# Shaping an antibody interface against a Flavobacteriaceae HMA domain

The surface covered by this binder centres on a cysteine- and glycine-rich loop and the helix that follows it, with neighbouring loops at its edges. It belongs to an HMA (heavy-metal-associated) domain-containing protein from Flavobacteriaceae, and the binder is an antibody Fv.

Target sequence: MTHTYNLKGMSCGGCKASVEKYLGQVNNVTKVVANVQKAEVEITMNSHVATETLKKALPEKYTLSEV

Starting design: VH: QVQLVESGGGVVQPGRSLRLSCAASGFTSSDSIMHWVRQAPGKGLEWVALITVEGDEKYYADSVKGRFTISRDNSKNTVYLQVNTLRAEDTALYYCARDDYDDDDSDSDYFEYWGQGTLVTVSS VL: QSVLTQPPSVSAAPGQMVTISCSGSSSNIGLFGASWYQHLPGTAPKLLIYDNNKRPSGIPDRFSGSKSGTSVTLGITGLQTGDEADYYCGTDDDSGSAQVFGGGTKLTVL

Computed backbone of the complex, before any changes:
């Protein structure tokens, strides 16, 4: 299952790698693709992960929200 | 050929304001994240501010937050830095630089293209 | 005080080699690629290395870069008097500023 989220706070071009690392460490997350230009992240899960769990995995500078 | 040309620097008293300009040519500046970087006399490079591509998000170094504003005018292919409430420690050569990060080719931000710099001197 | 730590100066004779270190943290070099800039007085900084070890077009291969943990190193071989300059490392940062630079290293070729 792949879900797209809004992600504010990607203040650098390299923030893609940072976001992908943090979210990729969450249990049941199998793929993360951040897009800095769109302020979005696509997250693939092998079972449901609550949005609040994803938010807690990110540093405070990032604001994740449902589309 | 990519070129960046800064202007608008000068000698001003503390508490005054200037608007710095960075005129871009050879590329569309609104397609790139654009930065200001400064160097105080006898000091190293210090990142100051950036403006993103979509949504025009703006980020500032702690040393300038609340005093400086980055902006751009896409019809003029120009990026601005409004520098308000200037202090002696803001004396520096101000460069603009293009962020050459590419989602497909790069793992990090880097700056291949810089302007020549515009000098701001804050003096009583 | 710089977020990234570089030695203030290094020196070597023409034809020899030097390395310049740049020490960061898990919030910058530990997460992101680093770049190196040569800065001659009166000119804009010149990109030498990006993504830790990649050279842009026109940079000779006697300039090299490497990364170990939270540190990166610039290597310069076959030193020339024209290499006398200040050298800065730079990278993204995830904890504060969007971008951070080292304090710079002055290279003297004797």
């Amino acid at each position: 299952m792949t879900h797209t989220y809004n992600l504010k706070g990607m203040s650098c071009g390299g923030c893609k790698a940072s976001v992908e690392k943090y979210l990729g460490q969450v249990n049941n997350v199998t793929k993360v693709v951040a897009n800095v230009q769109k302020a979005e992240v696509e997250i693939t899960m092998n079972s449901h992960v609550a949005t609040e769990t994803l938010k807690k995995a990110l540093p405070e500078k990032y604001t994740l929200s449902e589309v | 050929q990519v070129q960046l040309v800064e202007s608008g620097g000068g000698v001003v008293q503390p508490g005054r304001s200037l608007r710095l300009s960075c005129a871009a040519s050879g590329f569309t500046s609104s397609d790139s994240i654009m930065h200001w970087v400064r160097q105080a006399p006898g000091k190293g490079l210090e990142w100051v501010a950036l403006i993103t591509v979509e949504g025009d998000e703006k980020y500032y170094a702690d040393s300038v937050k609340g005093r400086f504003t980055i902006s751009r005018d896409n019809s003029k292919n120009t990026v601005y830095l409004q520098v308000n409430t200037l202090r002696a420690e803001d004396t520096a050569l101000y460069y603009c630089a293009r962020d050459d990060y590419d989602d497909d080719d790069s793992d990090s931000d880097y700056f291949e293209y810089w302007g020549q710099g515009t000098l701001v001197t804050v003096s009583s | 005080q710089s977020v990234l730590t570089q030695p203030p100066s290094v020196s070597a004779a023409p034809g020899q080699m030097v390395t310049i270190s740049c020490s960061g943290s898990s919030s910058n070099i530990g997460l992101f690629g680093a770049s190196w800039y040569q800065h001659l007085p009166g000119t804009a900084p010149k990109l030498l290395i990006y993504d830790n070890n990649k050279r842009p077009s026109g940079i000779p291969d006697r300039f090299s870069g490497s990364k170990s943990g939270t540190s990166v190193t610039l290597g310069i071989t076959g030193l020339q008097t024209g290499d006398e300059a200040d050298y800065y490392c730079g990278t993204d940062d995830d904890s504060g500023s969007a971008q951070v630079f080292g304090g710079g290293t002055k290279l003297t070729v004797l």

All structures and outcomes here are computational predictions, not experimental measurements. Binder residues carry the prefix H: or L: for the heavy or light chain, and target residues have no prefix. Numbering is sequential along each chain and follows no antibody scheme.

In the starting design, H:Tyr59 rests against Ser11 and H:Tyr101 against Gly13, while H:Asp109 hydrogen-bonds to the backbone of Gly13 and Gly14. L:Asp92 touches Cys12, L:Leu31 and L:Phe32 lie along the helix, and L:Asp94 hydrogen-bonds to Ser18 and Tyr62.

## 1. L:Asp92Tyr

Predicted affinity after L:Asp92Tyr stands above that of the starting design. The aspartate in CDR-L3 touches only Cys12, whereas tyrosine lies against Cys12 and Cys15 and hydrogen-bonds to Ser11 and Lys61. An aromatic ring probably suits the sulfur-bearing side chains better than a carboxylate does. Some contacts lapse elsewhere, including that of L:Leu31 with Lys21. The mutation is carried forward.

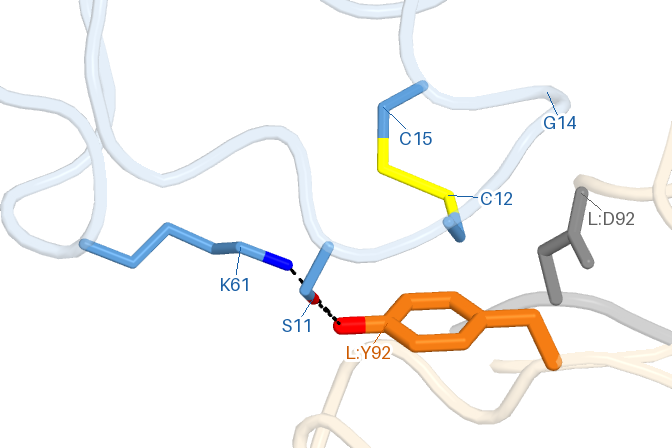
L:Asp92Tyr beside Ser11, Cys12, Cys15 and Lys61, with the old side chain in gray, the new one in orange and target residues in blue. The close-ups each come from a single predicted structure, whose polar contacts are dashed; the discussion ignores those that don't recur across predictions.

## 2. H:Tyr101Asn

Under H:Tyr101Asn, predicted affinity moves sharply downward. In the best design so far, this CDR-H3 tyrosine covers Gly13 and Val36. The variant yields no reliable pose, so its contacts cannot be read, although a small polar amide is plausibly a poor substitute for a broad ring. Tyrosine stays.

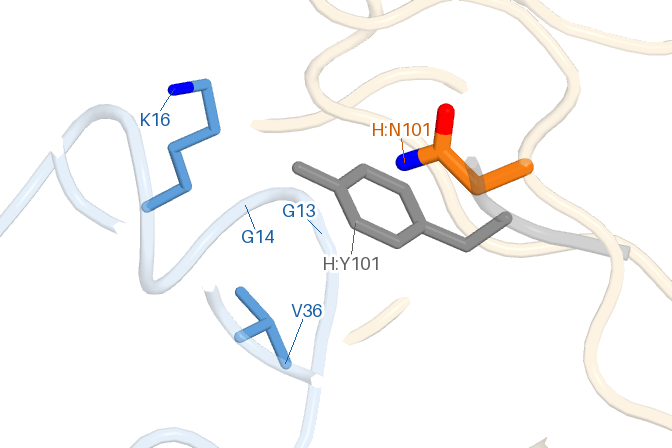
H:Tyr101Asn with target residues Gly13, Gly14, Lys16 and Val36.

## 3. H:Tyr101His

H:Tyr101His reduces modelled target engagement relative to the best design so far. Histidine keeps the contact with Gly13 but loses Val36, while L:Phe32 regains Ser18. The penalty is milder than with asparagine, which suggests that a smaller, more polar ring does part of the tyrosine's work. The variant is set aside.

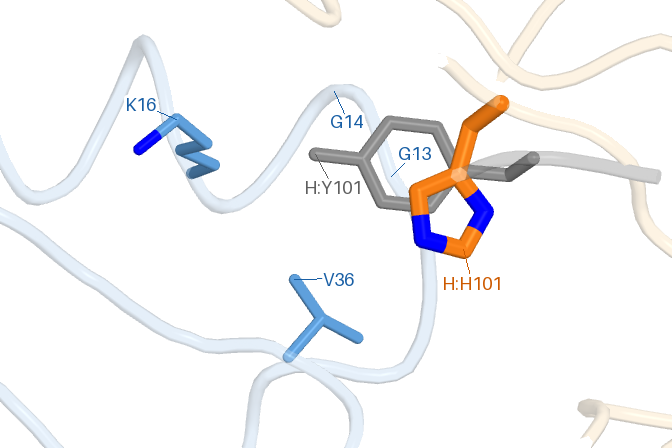
H:Tyr101His shown with Gly13, Gly14, Lys16 and Val36.

## 4. L:Ser97Asp

Computed affinity after L:Ser97Asp stands about level with that of the best design so far. The CDR-L3 serine only grazes Lys61, and aspartate forms a salt bridge with it, while L:Phe32 loses contact with Cys12. That loss, or the cost of stripping water from the charges, may cancel the benefit of pairing them. Serine is retained.

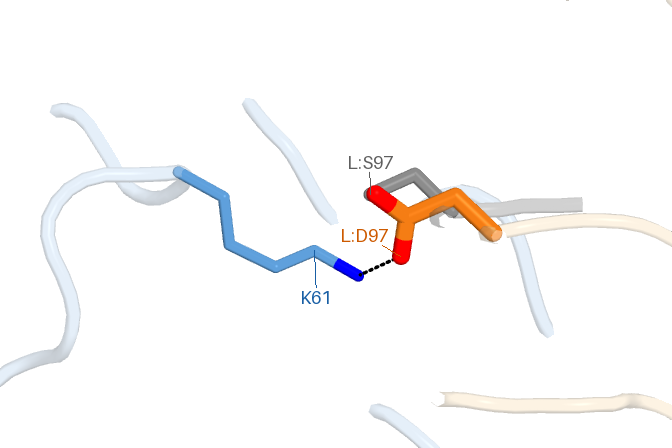
L:Ser97Asp next to target Lys61.

## 5. H:Tyr59Thr

Under H:Tyr59Thr, the expected affinity of the binder moves downward. Tyrosine in CDR-H2 rests against Ser11, which the shorter threonine scarcely reaches. H:Thr52 picks up Ser11, among other gains, but L:Tyr92 loses its hydrogen bond to that residue and H:Val53 leaves Gln37. Side-chain reach appears to matter here, and the mutation is dropped.

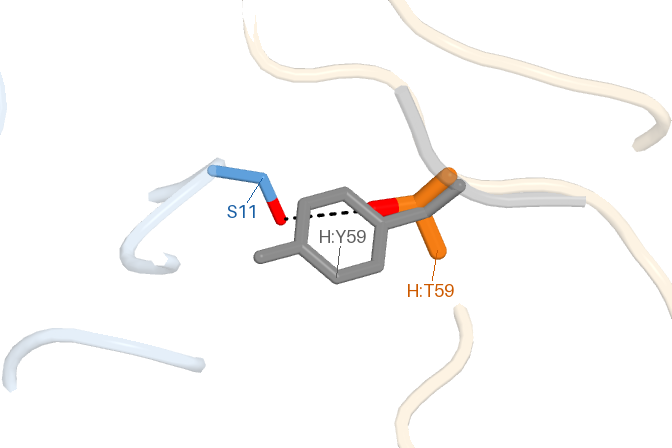
H:Tyr59Thr near Ser11, with the previous binder superimposed on the new pose.

## 6. H:Val53Tyr

The predicted effect of H:Val53Tyr is improved engagement over the best design so far. Valine at this CDR-H2 position meets only Gln37, while tyrosine spans Val36 as well, probably covering more nonpolar surface. Elsewhere, H:Ile33 meets Cys12, and H:Asp109 settles against Gly13 and recovers its hydrogen bond to the Gly14 backbone, although L:Phe32 leaves Cys12 and Gly14. The mutation is kept alongside L:Asp92Tyr.

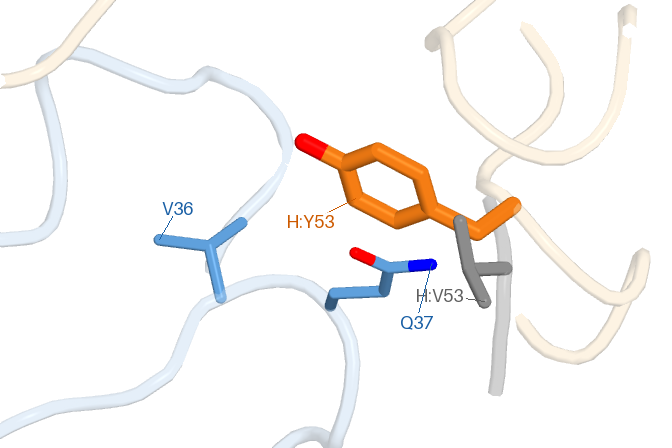
H:Val53Tyr beside target Val36 and Gln37.

## 7. H:Tyr101Leu

Predicted affinity after H:Tyr101Leu stands far below that of the best design so far. The tyrosine now lies over Gly13 and Gly14, whereas leucine contacts Cys12 and Gly13. H:Asp109 also loses its packing against Gly13 and its bond to Gly14. Hydrophobicity alone seems insufficient: glycines leave the backbone exposed, and a flat ring may fit it better than a branched chain. Leucine is not adopted.

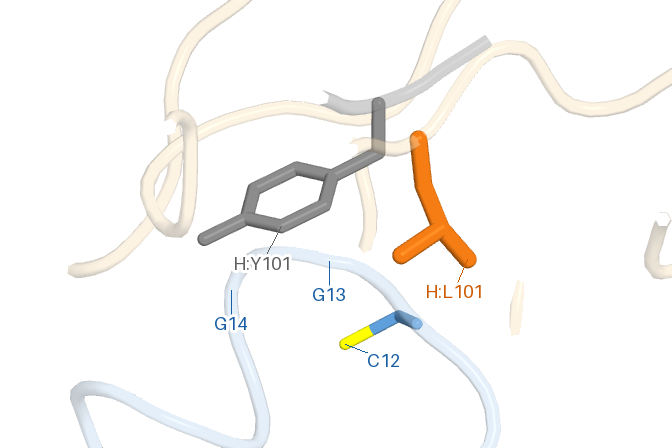
H:Tyr101Leu with Cys12, Gly13 and Gly14.

## 8. H:Asp109Glu

Under H:Asp109Glu, modelled affinity falls steeply. Like the aspartate it replaces in CDR-H3, glutamate touches Cys12 and Gly13 and hydrogen-bonds to the backbone of Gly13 and Gly14, so its own contacts do not explain the result. The extra methylene may displace its neighbours, since H:Tyr53 loses Val36 and H:Tyr101 trades Gly14 for Val36. Aspartate remains.

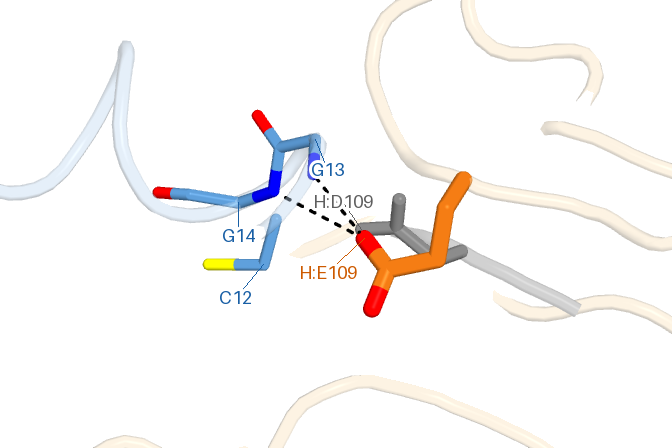
H:Asp109Glu beside Cys12, Gly13 and Gly14.

## 9. H:Asp109Phe

H:Asp109Phe greatly reduces computed engagement relative to the best design so far. Phenylalanine contacts Ser11, Cys12, Gly13 and Val36, but the hydrogen bonds to the glycine backbone disappear. The pose shifts, bringing H:Asp103 to Asn35 and Val36 and taking L:Tyr92 off Cys15. Wider packing apparently cannot replace a compact hydrogen-bond acceptor, and the variant is discarded.

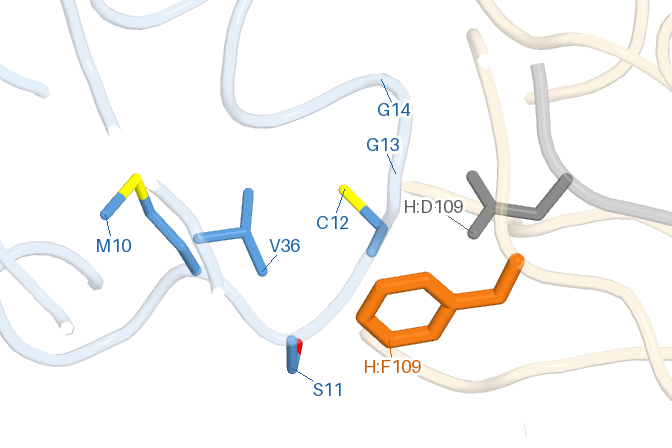
H:Asp109Phe with the target segment from Met10 to Gly14, and Val36.

## 10. H:Tyr53Arg

Expected affinity after H:Tyr53Arg stands below that of the best design so far. Arginine holds Gln37 but misses Val36, as the original valine did, which supports the inference that the ring helps by covering Val36. A new salt bridge between H:Asp56 and Lys8 accompanies losses at Cys12, Gly13 and Gly14. Tyrosine is retained.

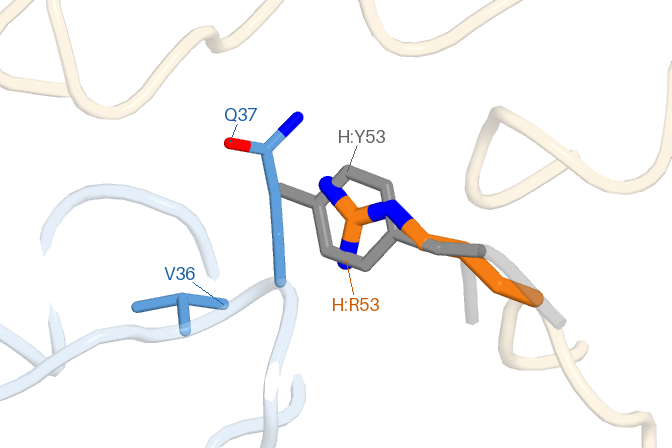
H:Tyr53Arg near target Val36 and Gln37.

## 11. H:Leu50Ala and H:Tyr101Pro

Under H:Leu50Ala and H:Tyr101Pro together, predicted affinity moves downward. The CDR-H2 leucine touches Ser11, while alanine makes no lasting contact. Proline meets Cys12 and Val36 in place of the glycines covered by tyrosine. New hydrogen bonds from H:Asp31 to Gln37 and from H:Asp102 to the Val36 backbone may cushion the loss of the ring. The decline cannot be assigned to either mutation alone, and neither is kept.

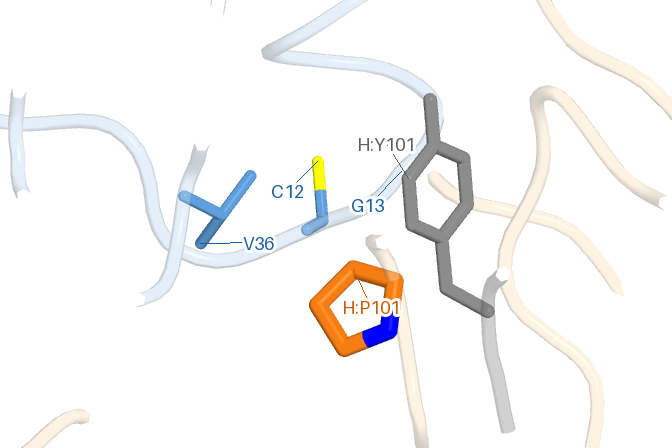
H:Tyr101Pro with Cys12, Gly13 and Val36, the previous binder being superimposed on the new pose.

## 12. H:Asp109Ser

With H:Asp109Ser, modelled engagement is weaker than in the best design so far. Serine preserves the hydrogen bond to the Gly13 backbone but gives up the bond to Gly14 and the packing against Cys12 and Gly13. The penalty is smaller than for glutamate or phenylalanine, suggesting a tight site that tolerates shrinking better than enlargement. Aspartate stays.

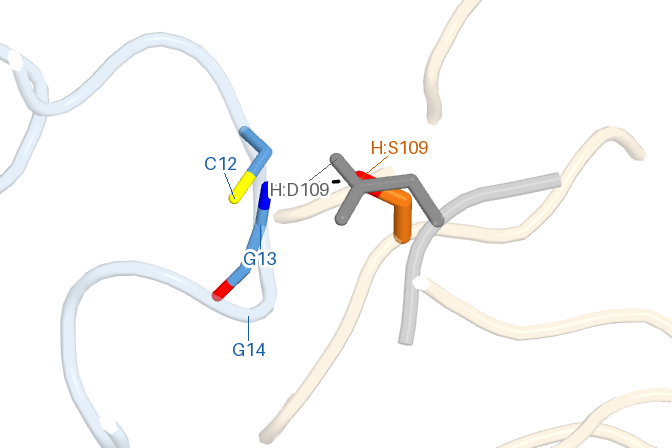
H:Asp109Ser alongside Cys12, Gly13 and Gly14.

## 13. L:Leu31Phe

Computed affinity after L:Leu31Phe stands above that of the best design so far. The CDR-L1 leucine merely brushes Tyr22, whereas phenylalanine lies against Ala17 and Lys21, one helical turn apart. The alanine methyl and the lysine's aliphatic stem plausibly offer the ring a nonpolar shelf. Heavy-chain contacts also rearrange, with H:Glu57 moving from Lys8 to Gly9 and H:Tyr59 reaching Lys61. The mutation is carried forward.

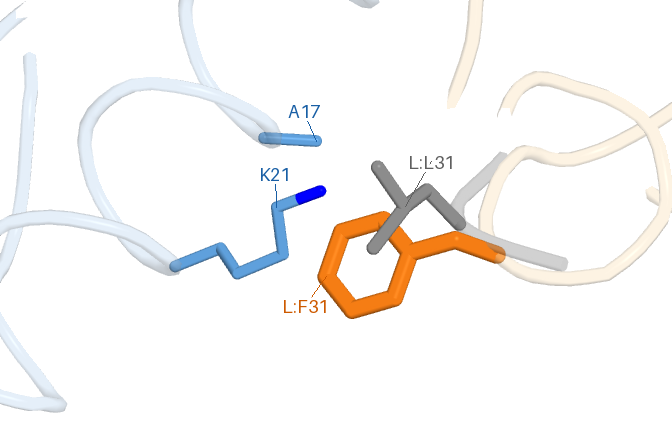
L:Leu31Phe beside Ala17 and Lys21, with the previous binder overlaid on the new pose.

## 14. H:Ser29Leu

Under H:Ser29Leu, predicted affinity hardly moves. Neither serine nor leucine at this CDR-H1 position makes persistent contact with the target, so the added hydrophobic bulk presumably has nothing to act on. Serine is retained.

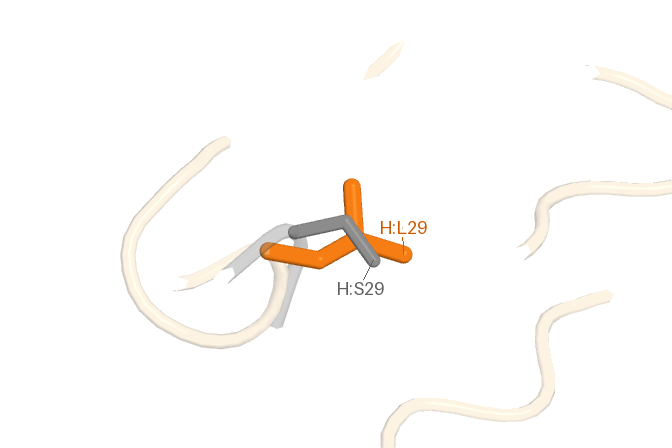
H:Ser29Leu, with no target residue near enough to be drawn.

## 15. H:Tyr59Arg and H:Tyr101Phe

Together, H:Tyr59Arg and H:Tyr101Phe improve predicted engagement over the best design so far. Arginine maintains the hydrogen bond that H:Tyr59 by now makes to the Gly9 backbone, but gives up packing against Ser11 and Lys61. Phenylalanine keeps the contacts of H:Tyr101 with Gly13, Lys16 and Val36 and adds Cys12. Nearby, H:Glu57 takes up Ser11 and L:Ser97 hydrogen-bonds to Lys61, while L:Asp94 loses a salt bridge with Lys21. The less polar ring may suit the cysteine, but neither mutation is tested alone, so the gain belongs to the pair. Both are kept.

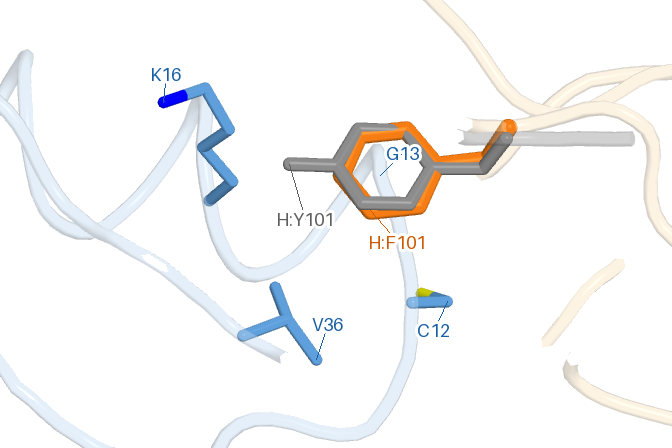
H:Tyr101Phe among Cys12, Gly13, Lys16 and Val36.

## The final design and the preferences of the target

The best design overall combines L:Asp92Tyr, H:Val53Tyr, L:Leu31Phe, H:Tyr59Arg and H:Tyr101Phe. Its predicted affinity is far above that of the starting design, and its interface is modelled with confidence.

Final design: VH: QVQLVESGGGVVQPGRSLRLSCAASGFTSSDSIMHWVRQAPGKGLEWVALITYEGDEKRYADSVKGRFTISRDNSKNTVYLQVNTLRAEDTALYYCARDDFDDDDSDSDYFEYWGQGTLVTVSS VL: QSVLTQPPSVSAAPGQMVTISCSGSSSNIGFFGASWYQHLPGTAPKLLIYDNNKRPSGIPDRFSGSKSGTSVTLGITGLQTGDEADYYCGTYDDSGSAQVFGGGTKLTVL

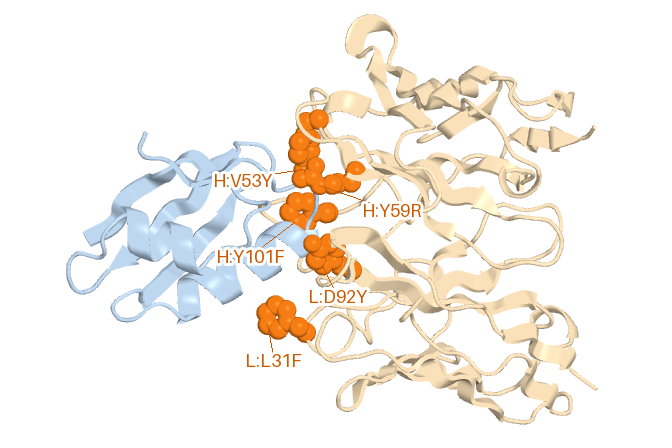
The whole final complex, with the target in pale blue, the binder in pale orange and side chains that differ from the start as orange spheres.

At the centre of the interface, the predictions favor aspartate at H:109, a short acceptor for the backbone of Gly13 and Gly14, and a six-membered aromatic ring at H:101 over Gly13. Around this core they favor further aromatics: tyrosine at L:92 against Cys12 and Cys15, tyrosine at H:53 across Val36 and Gln37, and phenylalanine at L:31 on Ala17 and Lys21. Polar contacts complete the rim. A long side chain at H:59 reaches the Gly9 backbone, H:Asp103 bonds to the backbone of Val36 and Gln37, and L:Asp94 and L:Ser97 meet Lys61.

The predictions disfavor enlarging H:109, even by one methylene, and to a lesser degree shrinking it. They also argue against asparagine, leucine or histidine at H:101, threonine at H:59 and arginine at H:53. An added salt bridge at L:97 or a hydrophobic residue away from the interface brings no clear computed gain. What the models favor against this target is a closely fitted polar anchor on its exposed backbone, surrounded by aromatic rings on the adjacent nonpolar patches.